Designing a small binder for a Psychromonas rhodanese domain

An arginine on a short stretch of helix is the most distinctive residue at this site on a rhodanese domain protein from Psychromonas. Our starting point is a helical minibinder of 76 residues that gathers side chains around it. Every structure and binding outcome here is a computed estimate, and none has been measured.

The target sequence: MIIKNMLKLATLLLFSSFCNAQVSHIEPQQLIKQIQNEKLLVILDVRTENEYTQGHIQGAINIPYDQLRKEQDKIIAYKDQQVILYCHSGRRADMAARTLQALGFTKLIDLTGHMVLWEQLQYPLVN

The starting binder: MSARERRIAQLQRELAVAQTQLEALYDPELNAWFDRQWEQGKDNRPVMELEARYNARRRQLEAQIEQLQRELAALQ

Co-folded model of the target and the binder:
Amino acid sequence: MIIKNMLKLATLLLFSSFCNAQVSHIEPQQLIKQIQNEKLLVILDVRTENEYTQGHIQGAINIPYDQLRKEQDKIIAYKDQQVILYCHSGRRADMAARTLQALGFTKLIDLTGHMVLWEQLQYPLVN
Amino acid sequence: MSARERRIAQLQRELAVAQTQLEALYDPELNAWFDRQWEQGKDNRPVMELEARYNARRRQLEAQIEQLQRELAALQ
């Protein structure tokens, strides 16, 4: 009984994987243009509060990736909108994306290269 | 079992393995360990290399999963 149910669950997860869209991506060059054009954006910085205060992308909301469930009232209103995610190098943003997808977010966008590439390109930060 | 059915079963097994390997990268203890290394802050070269390997492995697994899903869709 339990083994059969585990196999059925694995099969359902495989079909679910076919139906779920992967997180799309935006290049830093595209994002900086949208910011400069004053497009209304939801940008979520999932780094620590200390990292955020030392410098972040203009307009970004900060919720550390491991606090997203606890702090979900700050972002849940945007679950049906495009939300651009970034962290330092990508790891924390991937964790955040999985959490946000479980909370019903359907239009997540990953910033290619995260803060590492943004800083390498010498793009502006605010604090 | 037909050749097509054998191929589908093989691809499903490979997909399950790759998905399990990808899930291992989201282990909370592994990710908490990475977080602690960055907070220590003195010489980050070893942890930067390990995080680069983590990100590269994740991208490799994601690409492999995507390819396997396309092959399965083409057979169905």
């Amino acid at each position: 009984m339990i083994i059969k149910n585990m196999l059925k669950l694995a099969t359902l997860l495989l079909f679910s994987s076919f139906c779920n869209a992967q997180v799309s991506h935006i290049e830093p060059q595209q994002l900086i243009k949208q910011i400069q054009n004053e497009k209304l954006l939801v940008i979520l910085d999932v780094r620590t509060e200390n990292e955020y205060t030392q410098g972040h992308i203009q307009g970004a909301i900060n919720i550390p990736y491991d606090q997203l469930r606890k702090e979900q009232d700050k972002i849940i209103a945007y679950k049906d909108q495009q939300v651009i995610l970034y962290c330092h190098s990508g790891r924390r943003a991937d964790m955040a994306a999985r959490t946000l997808q479980a909370l019903g977010f359907t239009k997540l966008i990953d910033l290619t290269g995260h803060m590492v590439l943004w800083e390498q390109l010498q793009y502006p930060l605010v604090n | 079992m037909s050749a097509r059915e054998r191929r589908i079963a093989q691809l499903q097994r490979e997909l399950a393995v790759a998905q399990t390997q990808l899930e291992a990268l989201y282990d909370p203890e592994l990710n908490a360990w990475f977080d602690r290394q960055w907070e220590q802050g003195k010489d980050n070269r070893p942890v930067m290399e390990l995080e680069a390997r983590y990100n590269a492995r994740r991208r490799q697994l994601e690409a492999q999963i995507e390819q396997l899903q396309r092959e399965l869709a083409a057979l169905q």

That arginine is the target's R91. It is met by the binder's N31, F34 and D35 from helix 2, and E51 and Y54 from helix 3. Nearby on the target, D94, M95 and R98 share a helix, while Y65, H88 and S89 lie in loops. Changes are always to the binder, and each variant is built on and compared with the baseline, the best design so far.

What does E23A + N31D do? On helix 1, E23 forms a salt bridge with the target's R98, while N31 hydrogen-bonds to the target's R91 and rests against M95. The pair is predicted to diminish binding. No reliable pose emerges, so the lost salt bridge and the new charge cannot be assessed separately.

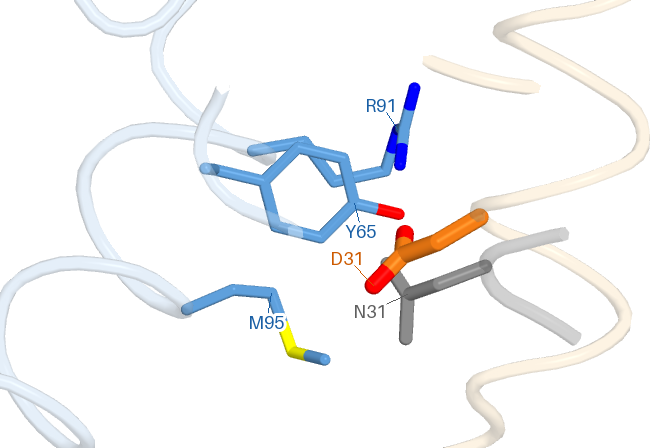
N31D with the variant laid onto the earlier pose, showing the old side chain in gray, the new one in orange and the target's Y65, R91 and M95 in blue. Throughout, dashed lines are the polar contacts of just the one model drawn; the description keeps to bonds found in a majority of the models.

How about E14Q + N31H? E14, on helix 1, has no steady target contact, and N31 again starts against the target's R91 and M95. This variant is predicted to boost binding and becomes the baseline. The pose shifts, and the binder's W38 leaves the target's H88. Q14 makes no lasting contact, but H31 hydrogen-bonds to R91 and packs against Y65, R91 and M95. A polar ring plausibly suits that spot, though the changes are not tested apart.

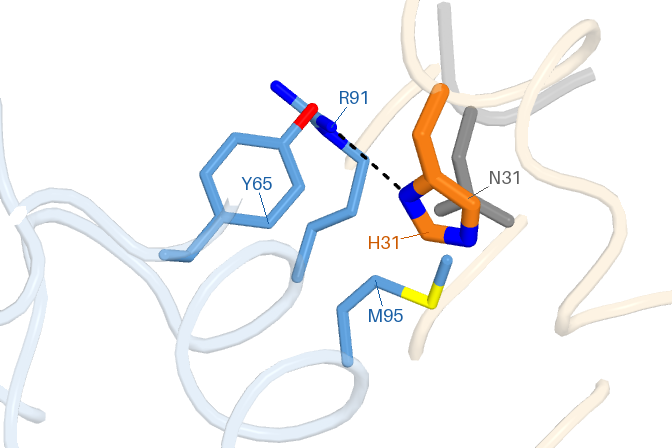
N31H beside the target's Y65, R91 and M95.

What follows from Y54V + E66A, both on helix 3? Y54 lies against the target's R91 and now hydrogen-bonds to D94, whereas E66 has no regular partner. The prediction is diminished binding. Neither new residue holds a contact, and in the shifted pose the binder's H31 loses the target's Y65. Valine may be too short to stand in for tyrosine.

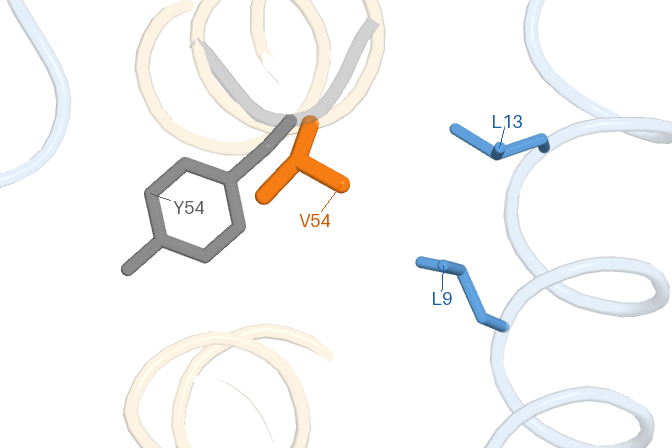
Y54V with the old binder laid onto the new pose, near the target's L9 and L13.

How does Y26D fare? Y26, on helix 1, spreads across the target's D94, M95 and R98 and hydrogen-bonds to D94. The change is predicted to diminish binding. D26 makes a salt bridge with R98 in a different pose, which apparently cannot repay the loss of the ring's broad coverage.

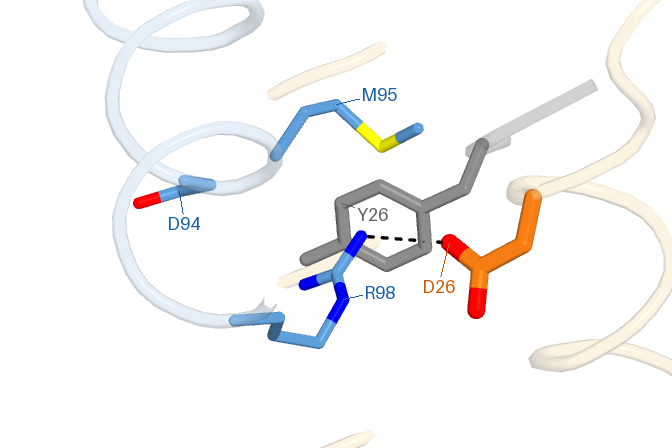
Y26D with the target's D94, M95 and R98.

What about P46E, at a helix 3 proline with no stable target contact? It is predicted to boost binding and is carried forward. The pose shifts, but E46 finds no partner either, so the contacts do not explain the gain. Glutamate generally suits helices better than proline, which is one possible reason.

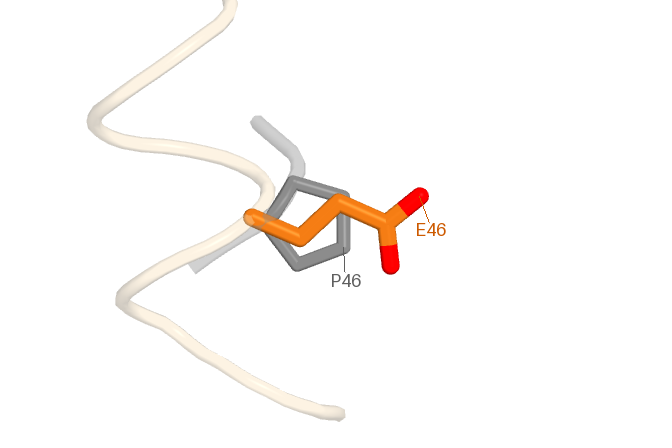
P46E, with no target residue close enough to draw.

What happens with H31Q? The histidine nestles among the target's Y65, R91 and M95, hydrogen-bonding to R91. Glutamine is predicted to diminish binding. It retains the hydrogen bond and the M95 contact but not the packing on Y65 and R91, and the binder's Y54 loses its bond to D94. This suggests that the ring offers something beyond hydrogen bonding.

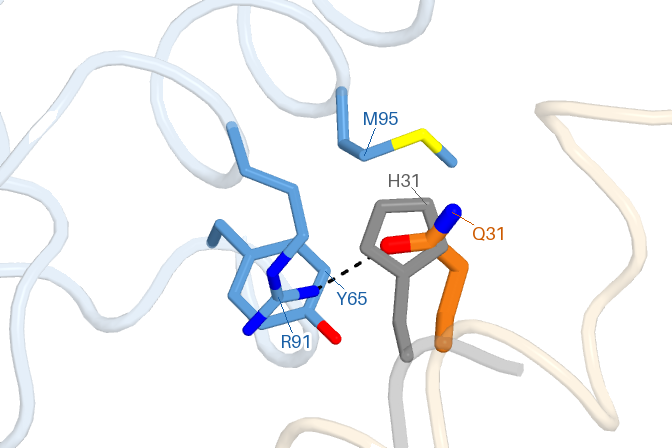
H31Q among the target's Y65, R91 and M95.

What is the effect of E51N? E51 hydrogen-bonds to the target's S89 and lies along R91, forming a salt bridge with it. This change is predicted to diminish binding sharply, and it leaves no trustworthy pose. Asparagine is shorter and neutral, so reach, charge or both probably matter here.

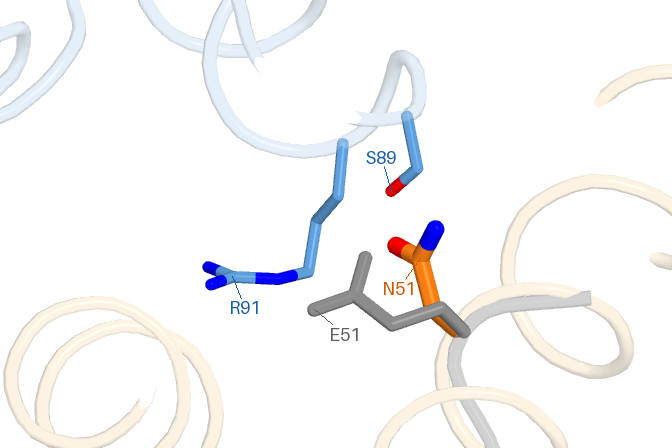
E51N with the variant laid onto the earlier pose, beside the target's S89 and R91.

Does Q19E alter anything? Q19 sits on helix 1 without a consistent target contact. Predicted binding stays about the same, and the baseline stands. E19 is likewise unpaired, so its charge seems to matter little.

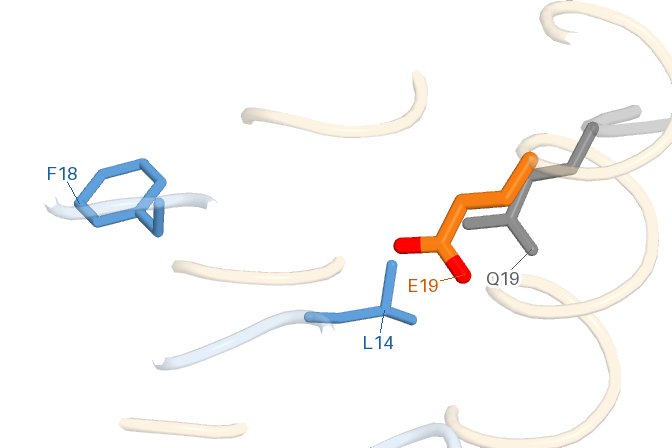
Q19E near the target's L14 and F18.

How does E23P + M48I turn out? E23 pairs with the target's R98, and M48, on helix 3, now leans on the target's H88. Together they are predicted to diminish binding. Both contacts vanish, the pose shifts, and the binder's Y26 and Y54 lose their hydrogen bonds to D94. Proline may disturb helix 1, but either change could be responsible.

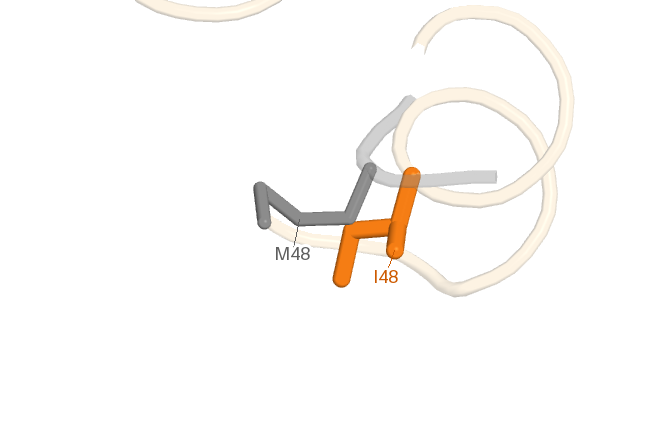
M48I with the old binder laid onto the new pose and no target residue close enough to draw.

What does E62K bring? E62, on helix 3, sits close to the target's D94, acid beside acid. The swap is predicted to boost binding and joins the baseline. K62 forms a salt bridge with D94, although the binder's Y54 gives up its hydrogen bond there. Turning repulsion into attraction is the likely benefit.

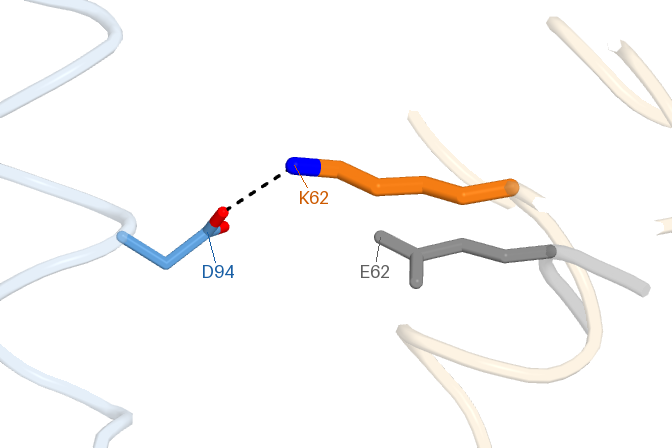
E62K next to the target's D94.

Where does N55E + R58T lead? Both are on helix 3, where N55 hydrogen-bonds to the target backbone at S89 and R91, and R58 packs against D94 in a salt bridge. Predicted binding is essentially unchanged, so neither is kept. E55 settles against the target's S89 and G90, hydrogen-bonding to S89 and the backbone of G90 and R91. Meanwhile T58 only grazes D94, and the binder's E51 loses its bond to S89. Gains and losses may cancel.

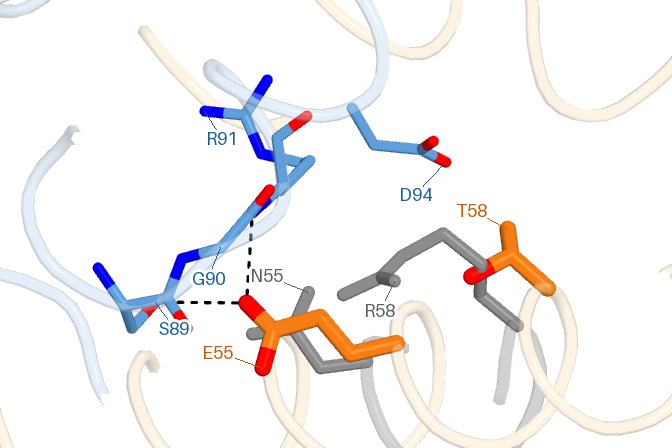
N55E + R58T with the target's S89, G90, R91 and D94.

What about Q10E, at a helix 1 position with no lasting hold on the target? The predicted effect on binding is negligible, and the baseline remains. E10 makes no steady contact either, consistent with a position outside the interface.

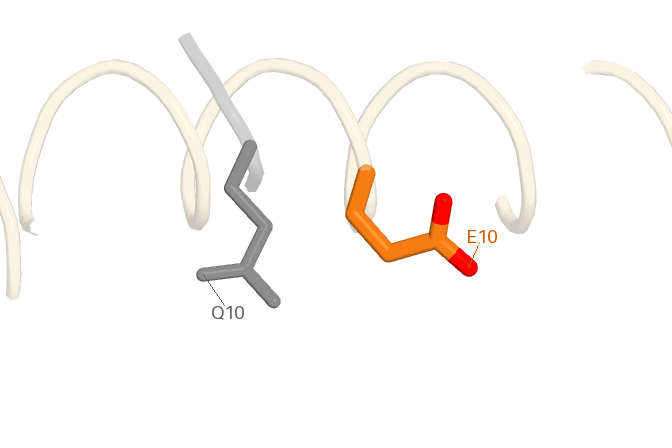
Q10E, with no target residue within drawing range.

What comes of Y54V + Q69M? Y54 still rests on the target's R91, while Q69, farther along helix 3, has no regular contact. This combination is predicted to diminish binding greatly. V54 loses R91, M69 just brushes the target's S16, and the binder's M48 comes away from H88. Both variants containing V54 fall behind, which points to the tyrosine's packing, though neither isolates it.

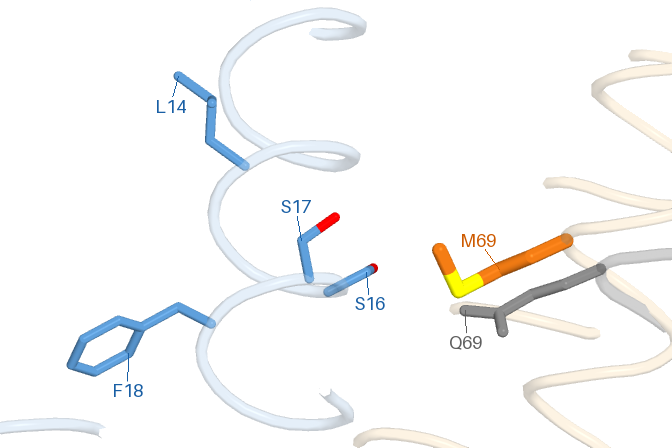
Q69M near the target's L14, S16, S17 and F18.

How does Y26F + M48L compare? Y26 covers the target's D94, M95 and R98, with a hydrogen bond to D94, and M48 touches H88. The model predicts diminished binding. F26 preserves the packing but lacks the bonding hydroxyl, L48 holds no contact, and the binder's K62 loses its salt bridge to D94. The hydroxyl, the methionine's reach or both may count.

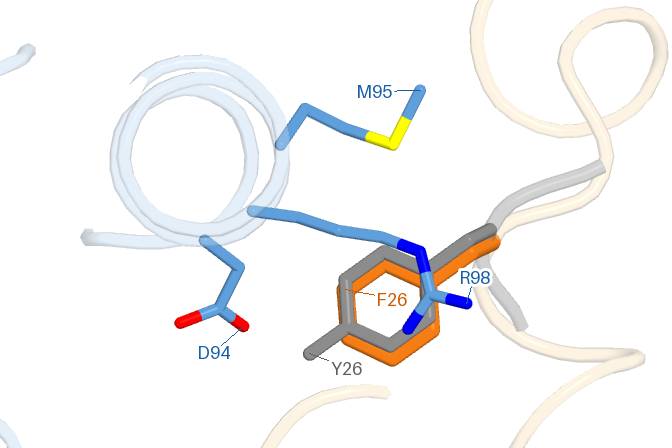
Y26F against the target's D94, M95 and R98.

What happens under Y26Q + R58M? Both old residues lie against the target's D94, Y26 with a hydrogen bond and R58 with a salt bridge. The variant is predicted to diminish binding. Q26 contacts the target's M95 and hydrogen-bonds to R98, but M58 scarcely reaches D94. As the pose shifts, the binder's E23 loses R98 and its M48 loses H88. Loosening the hold on D94 from both sides is a plausible cause.

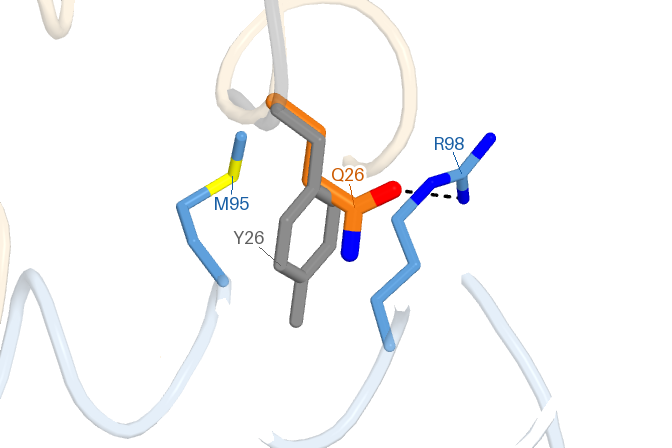
Y26Q with the old binder laid onto the new pose, beside the target's M95 and R98.

What does H31I do to the residue tucked against the target's Y65, R91 and M95? It is predicted to diminish binding severely. No dependable pose remains to inspect, but branched, nonpolar isoleucine offers neither a flat ring nor a side-chain hydrogen bond to R91, which may explain the drop.

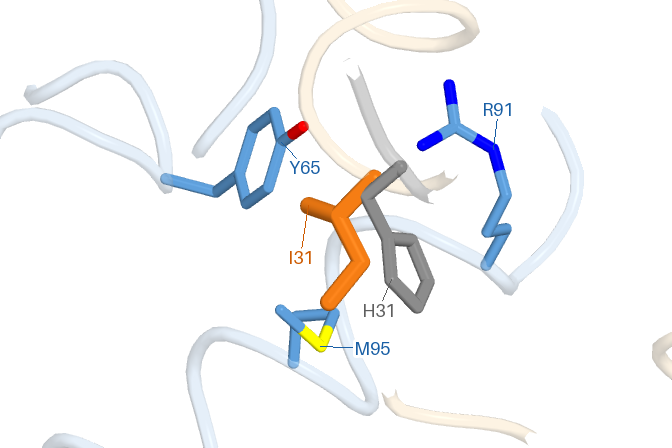
H31I with the variant laid onto the earlier pose, among the target's Y65, R91 and M95.

How about R45A + R59E, at helix 3 arginines that keep no steady target contact? The pair is predicted to boost binding and becomes the baseline. A45 has no partner, E59 brings a like charge near the target's D94, and the binder's W38 returns to the target's H88. That restored packing may help, but the direct contacts do not explain the gain, and neither change can claim it alone.

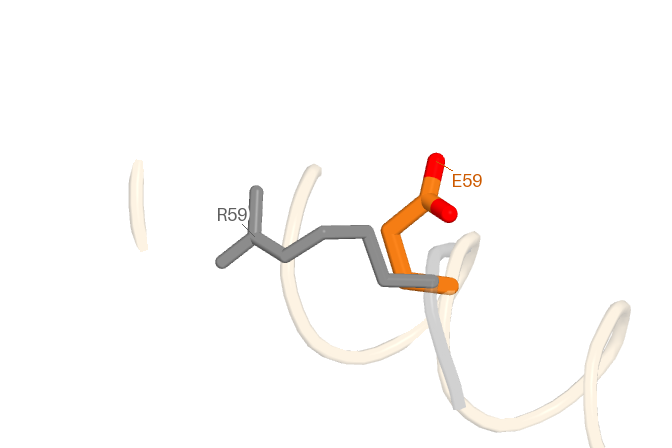
R59E, with no target residue near enough to be drawn.

That variant is the best overall, carrying E14Q + N31H + R45A + P46E + R59E + E62K. It has a confidently modelled interface and is predicted to bind far better than the start.

The final binder: MSARERRIAQLQRQLAVAQTQLEALYDPELHAWFDRQWEQGKDNAEVMELEARYNARREQLKAQIEQLQRELAALQ

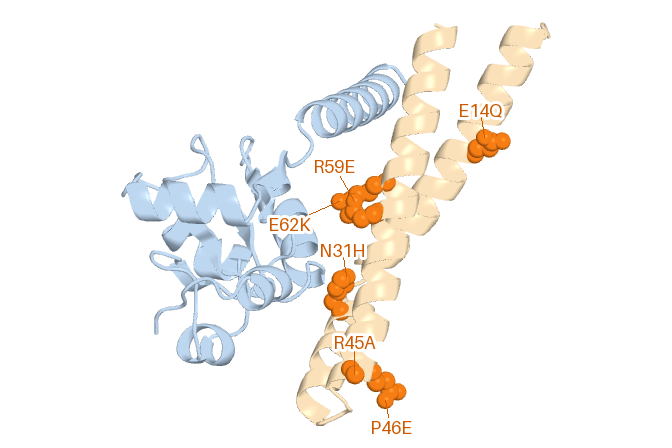
The final complex, with the target in pale blue, the binder in pale orange and side chains that differ from the start as orange spheres.

The predictions favor a binder that surrounds the target's R91 with rings and acids. The clearest preferences are histidine at binder position 31, a polar ring that also reaches the target's Y65 and M95, and glutamate at 51, which links R91 and S89. Tyrosine at 54 appears useful too. The binder's F34 and D35 complete the enclosure and its W38 meets the target's H88, though these were never varied.

Along the target's D94, M95 and R98, the predictions favor tyrosine at binder position 26, lysine at 62 to pair with D94 and, less certainly, glutamate at 23 to pair with R98. They argue against trading the rings at 26, 31 and 54 for the smaller or more flexible side chains tried here, against a short neutral residue at 51, and against an acid at 62.